The target is a putative outer membrane protein from Hyphomicrobiales, possibly a single domain of it: MVSKAVWAFAAVFAGCVGAVSAQAKSDGDFLKDAIKGDNSEVMLGKLAQKNGGKAVKSFGHTLQKDHAKAKRQAAALARKLGVDVPGDLTDEAIQEQQKLQGLSGAAFDNEFAPYMVSDHQKDVSEFEDEAKSGQGDVANLAKKTLPTLRKHLKLAQSLEQH

The starting design is a 63-residue minibinder: QAADDEDELDEEDRELLEDFRRIRRSGKTSPNSQFRIRFILDDIYEKYGGRDGKEAFIRAIFA

The site combines helices rich in lysine and arginine, a loop from Asp84 to Thr90, and a nonpolar patch formed by Met43, Leu89 and Ile94. The binder meets it mainly with its second and third helices. All structures and binding effects described here come from calculation rather than experiment. Each candidate carries substitutions in the binder and is compared with the parent sequence, the best design up to that point.

What happens with p.Glu12Tyr and p.Asn32Arg? Predicted affinity decreases sharply. In the parent sequence, Glu12 on helix 2 hydrogen-bonds to target Gln64, while Asn32 on helix 3 hydrogen-bonds to target Asp91 and the Leu89 backbone. Bulkier side chains may disrupt both sites, but the candidate has no reliable modelled placement to confirm this.

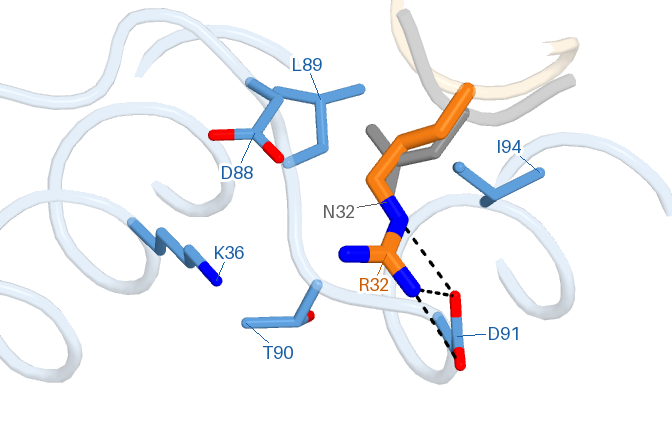
The p.Asn32Arg site near target Leu89, Asp91 and Ile94, with the old side chain gray, the new one orange and target residues blue. Only one of the repeated predictions is pictured each time, with dashes for its possible hydrogen bonds; the description keeps to bonds found in a majority of the models.

How do p.Leu16Ser, p.Asp19Glu and p.Phe39Trp fare together? They are strongly disfavored by the calculation. Leu16 only grazes the target, but Asp19 forms a salt bridge with target Lys71, and Phe39 rests against target Met43. The latter two substitutions preserve chemical character while adding size, so fit may matter, although the pose is too uncertain to tell.

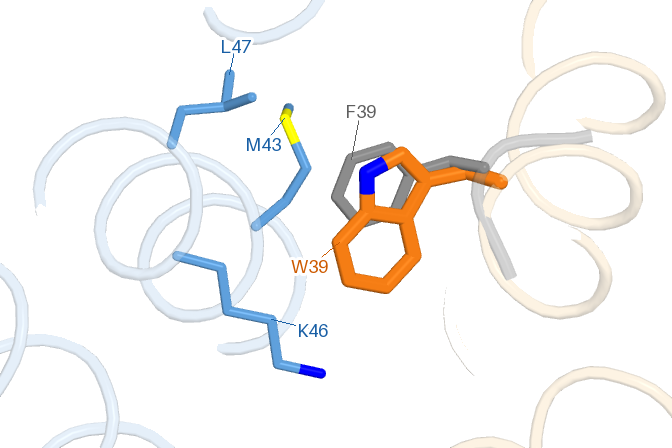
The p.Phe39Trp substitution, overlaid on the parent pose, with target Met43, Lys46 and Leu47.

What follows from p.Ile23Val and p.Ser33Pro? The predicted effect is strongly negative. Ile23 lies against target Gly87, and Ser33 has no stable contact. Proline could disturb helix 3, but that is conjecture without a dependable model of the complex.

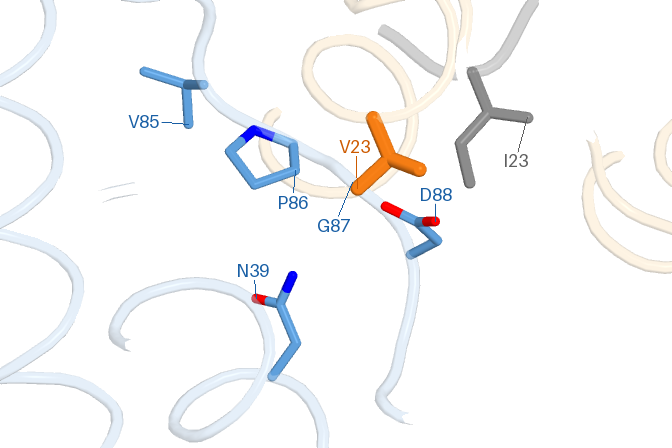
The p.Ile23Val substitution, overlaid on the parent pose, with target Val85, Pro86 and Gly87.

What about p.Glu12Leu with p.Glu46Leu? The pair is predicted to be highly deleterious, and its placement is unresolved. Leucine can reproduce neither the hydrogen bond from Glu12 to target Gln64 nor the salt bridge from Glu46 to target Lys50, which plausibly explains the loss.

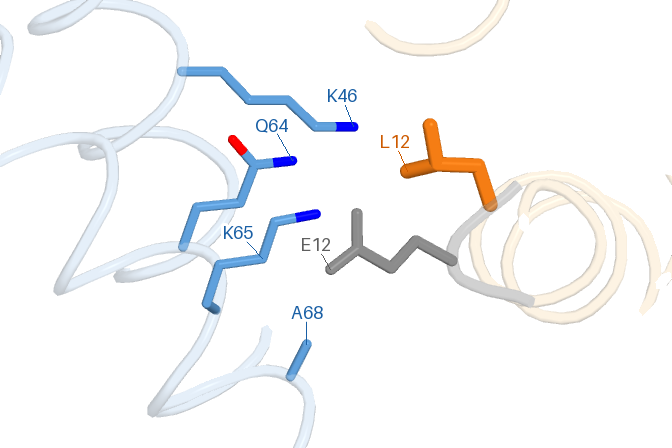
The p.Glu12Leu substitution, overlaid on the parent pose, with target Gln64, Lys65 and Ala68.

How does the calculation treat p.Glu12Asn and p.Asp19Ser? It strongly disfavors them and finds no trustworthy pose. Both positions stay polar but become shorter and uncharged, suggesting that polarity alone may not sustain their contacts with target Gln64 and Lys71.

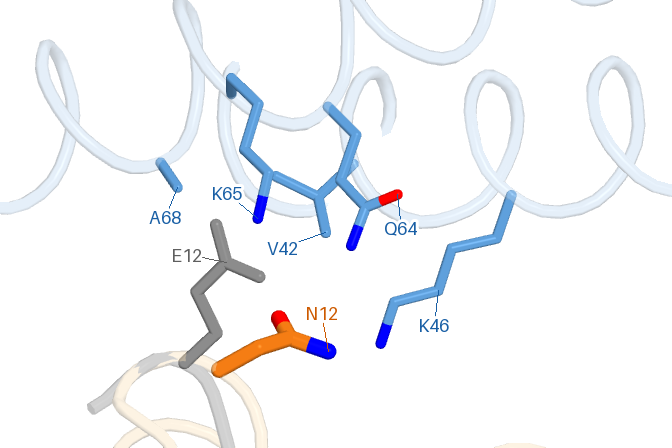
The p.Glu12Asn substitution, overlaid on the parent pose, with target Gln64, Lys65 and Ala68.

What comes of p.Glu12Asp, p.Ile23Tyr and p.Asp43Gln? The combination is computed to be very unfavorable. It shortens the side chain that reaches target Gln64, puts a large ring where Ile23 meets target Gly87, and removes the charge that pairs Asp43 with target Lys46. Any of these could matter, and the new contacts cannot be established.

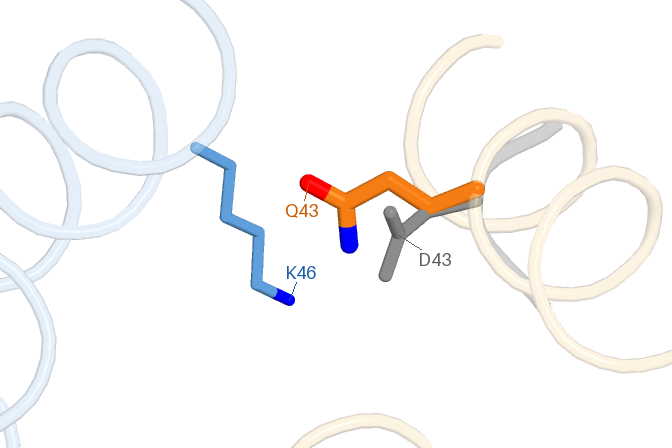
The p.Asp43Gln substitution, overlaid on the parent pose, with target Lys46.

Where do p.Asp19Asn and p.Phe35Tyr lead? Predicted affinity decreases steeply. Asparagine cannot form the salt bridge to target Lys71, and tyrosine adds a hydroxyl where Phe35 contacts target Met43, Leu89, Ile94 and Gln97. The arrangement of the complex is uncertain, and the two effects cannot be separated.

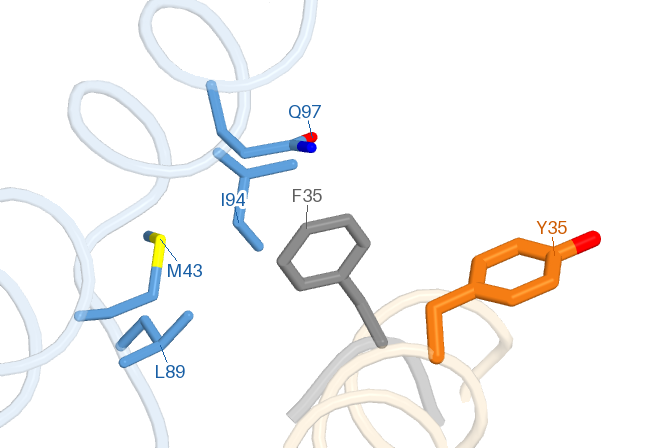
The p.Phe35Tyr substitution, overlaid on the parent pose, with target Met43, Leu89, Ile94 and Gln97.

What do p.Glu15Trp and p.Asp43Glu do? They are predicted to be severely deleterious, with no convincing placement on the target. Tryptophan cannot replace the salt bridge from Glu15 to target Arg72, and the longer acid at position 43 might pair differently with target Lys46. The starting design remains the parent sequence.

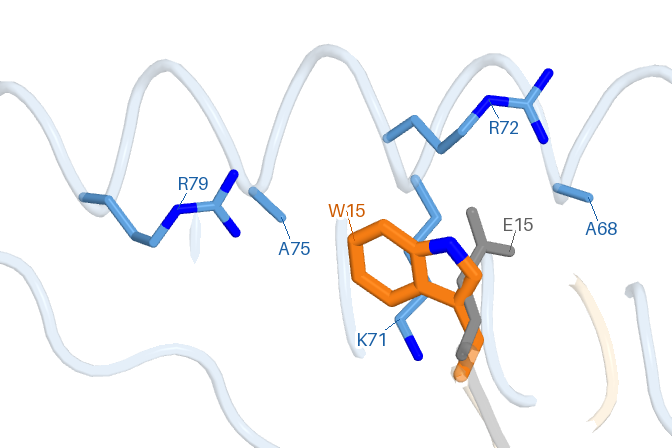
The p.Glu15Trp site with target Ala68, Lys71 and Arg72.

What happens with p.Leu16Gln and p.Arg36Phe? Predicted affinity increases greatly, and this candidate becomes the parent sequence. Leu16 only brushes target Lys46, whereas Gln16 hydrogen-bonds to target Lys71. Arg36 hydrogen-bonds to the target's Gly87 backbone but holds a positive charge near Lys71. Phe36 gives up that bond, keeps the packing against target Asn39 and Leu89, and also reaches target Met43.

Less repulsion and better nonpolar burial probably help, although neither substitution is tested alone. Elsewhere, binder Lys28 and Ser30 engage target Asp84 and Asp88, while binder Glu11 lets go of target Arg72.

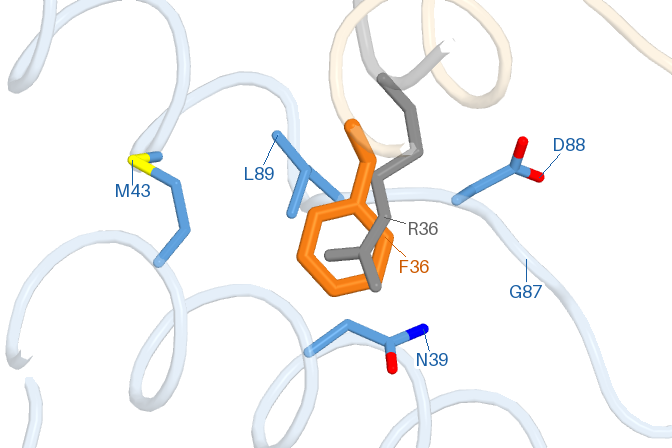
The p.Arg36Phe site with target Asn39, Met43, Gly87 and Leu89.

How do p.Ser26Arg, p.Ser30Thr and p.Phe35Tyr fare? The predicted effect is positive, and all three are carried forward. Arg26 comes just within reach of target Asp84, where serine has no lasting contact. Thr30, in a binder loop, keeps the hydrogen bond to target Asp88 and adds packing against it. Tyr35 retains the ring's contacts with target Leu89 and Gln97, reaches Ile94 and hydrogen-bonds to Gln97.

These gains may outweigh the loss of binder Arg22's contacts with target Val85. The same tyrosine appears earlier in a disfavored candidate, showing why one substitution cannot be judged from a combination.

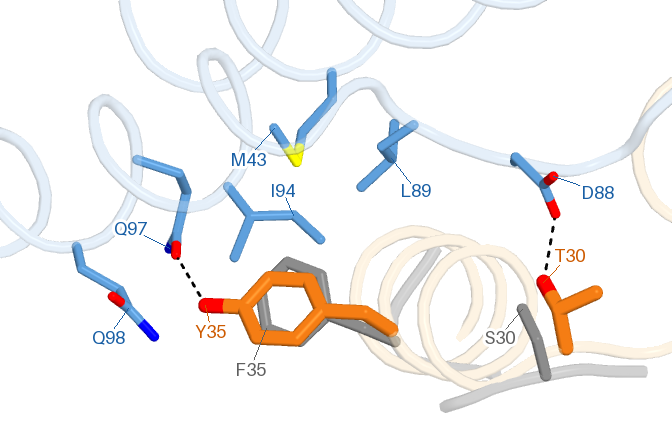
The p.Phe35Tyr and p.Ser30Thr sites with target Asp88, Leu89, Ile94 and Gln97.

What about p.Tyr35Val with p.Gly53Ser? The pair is favored by the calculation, and both join the parent sequence. Val35 still packs against target Leu89 and Ile94 but loses Gln97, so the ring and its hydrogen bond appear dispensable. Loop position 53 makes no persistent target contact as either residue. Binder Ser33 gains packing on target Asp88 as Thr30 loses it, but the contacts do not clearly explain the improvement.

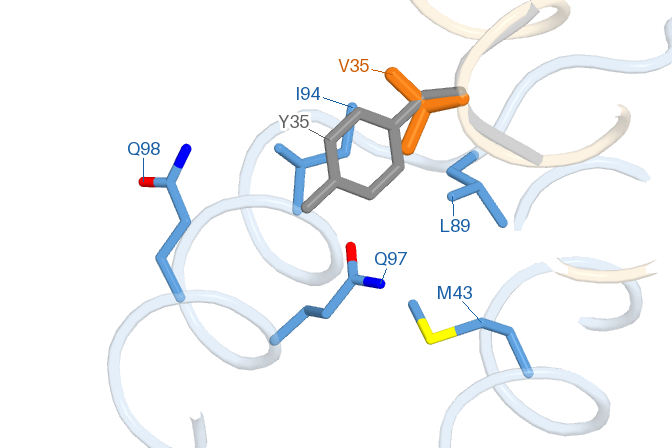
The p.Tyr35Val site with target Leu89, Ile94 and Gln97.

What follows from p.Asp19Leu and p.Ile40Met? Predicted affinity decreases. Leu19 trades the salt bridge with target Lys71 for packing against target Val85. Met40 keeps isoleucine's contact with target Lys46 and adds Val42. The extra nonpolar contact seems not to repay the lost charge pair.

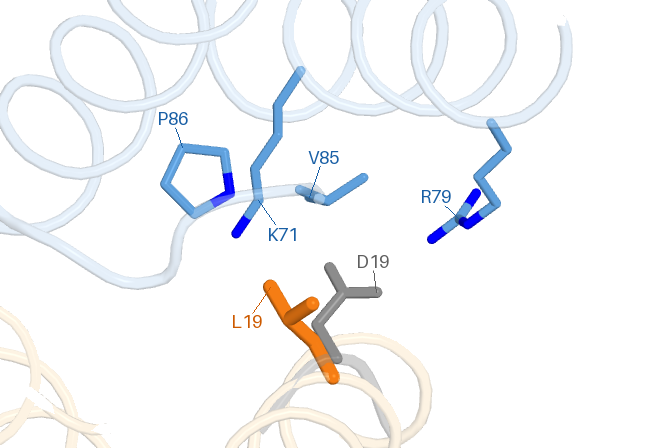
The p.Asp19Leu site with target Lys71, Arg79 and Val85.

What comes of p.Asp19Leu alongside p.Phe62Glu? This pair is computed to be unfavorable. The salt bridge disappears, and Leu19 only skims target Lys71 and Arg79. Loop position 62 stays clear of steady target contact, so the lost acid at 19 is the likelier cause, though an effect on the binder's fold is possible.

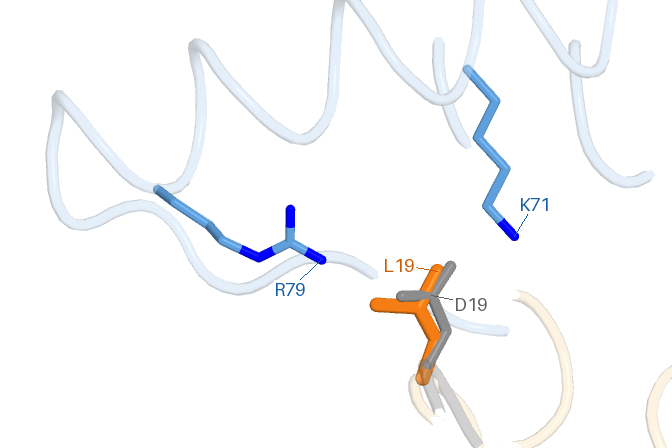
The p.Asp19Leu site with target Lys71 and Arg79.

How does the calculation treat p.Ala3Asn and p.Glu12Phe? It disfavors them. Position 3, in helix 1, has no regular target contact before or after. In the current parent sequence, Glu12 hydrogen-bonds to target Gln64, forms a salt bridge with Lys65 and packs against Ala68. Phe12 lies against target Val42, Lys46 and Ala68, apparently a poor exchange for those polar bonds.

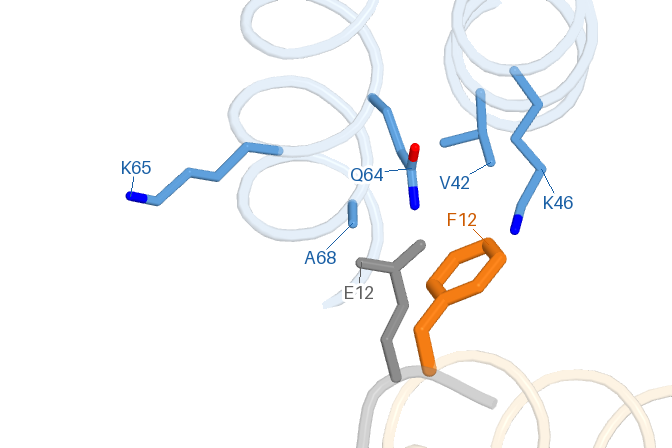
The p.Glu12Phe site with target Val42, Lys46, Gln64, Lys65 and Ala68.

Where do p.Glu12Phe, p.Ile23Leu and p.Ile40Met lead together? The predicted effect is strongly negative. Phe12 touches target Val42 and Ala68 but again forfeits the polar bonds. Leu23, like isoleucine, only grazes target Val85, Pro86 and Gly87, while Met40 largely loses the packing against target Lys46. Weakening both helices' contacts at once may account for the size of the drop.

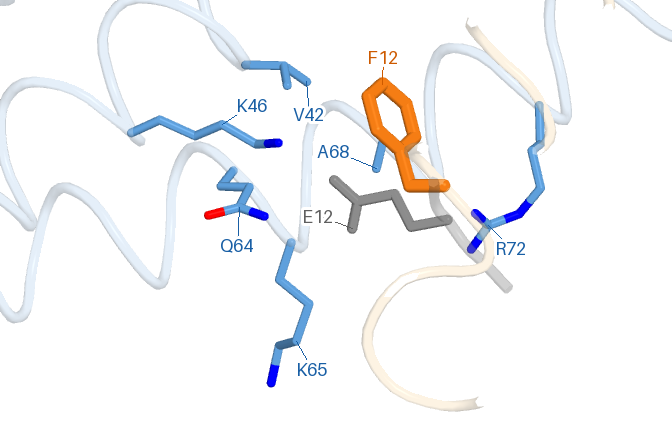
The p.Glu12Phe site with target Val42, Gln64, Lys65 and Ala68.

What do p.Glu12Thr and p.Lys28Val do? They are predicted to be deleterious. Thr12 keeps only the contact with target Ala68, and Val28, in the binder loop, loses lysine's salt bridge with target Asp84. Giving up charge pairs at both positions is the likely cost.

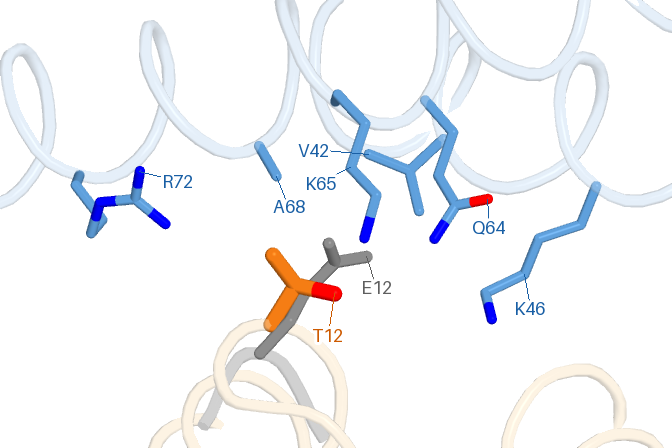
The p.Glu12Thr site with target Gln64, Lys65 and Ala68.

The best design overall carries p.Leu16Gln, p.Ser26Arg, p.Ser30Thr, p.Phe35Val, p.Arg36Phe and p.Gly53Ser. Its predicted affinity is far above that of the starting design, and its interface is modelled with confidence.

Its sequence is: QAADDEDELDEEDREQLEDFRRIRRRGKTTPNSQVFIRFILDDIYEKYGGRDSKEAFIRAIFA

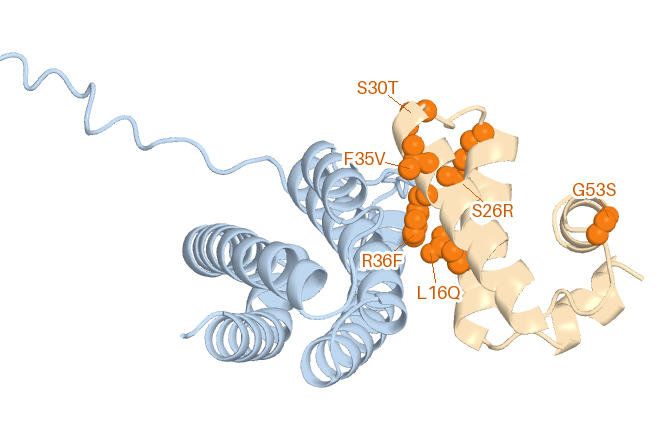
The whole final complex, with the target pale blue, the binder pale orange and side chains that differ from the start as orange spheres.

For this target, the predictions favor a nonpolar center bordered by matched charges. On helix 3, binder Val35, Phe36 and Phe39 cover the patch around target Met43, Leu89 and Ile94, and position 35 need not be aromatic. Binder Asn32 hydrogen-bonds to target Asp91 and the Leu89 backbone.

Facing the basic helices, the favored design keeps acids: binder Glu12, Glu15, Asp19, Asp43 and Glu46 pair with target Lys65, Arg72, Lys71, Lys46 and Lys50, respectively, and binder Gln16 adds a hydrogen bond to Lys71. The target's acidic loop takes basic and hydroxyl side chains, with binder Arg26 and Lys28 both forming salt bridges to Asp84 in the final model and Thr30 hydrogen-bonding to Asp88.

The predictions argue against placing a positive charge near target Lys71 or trading salt bridges for nonpolar contact. Above all, they favor keeping binder Glu12 and Asp19: every candidate that replaces either is disfavored, even with another acid, although each also carries other substitutions.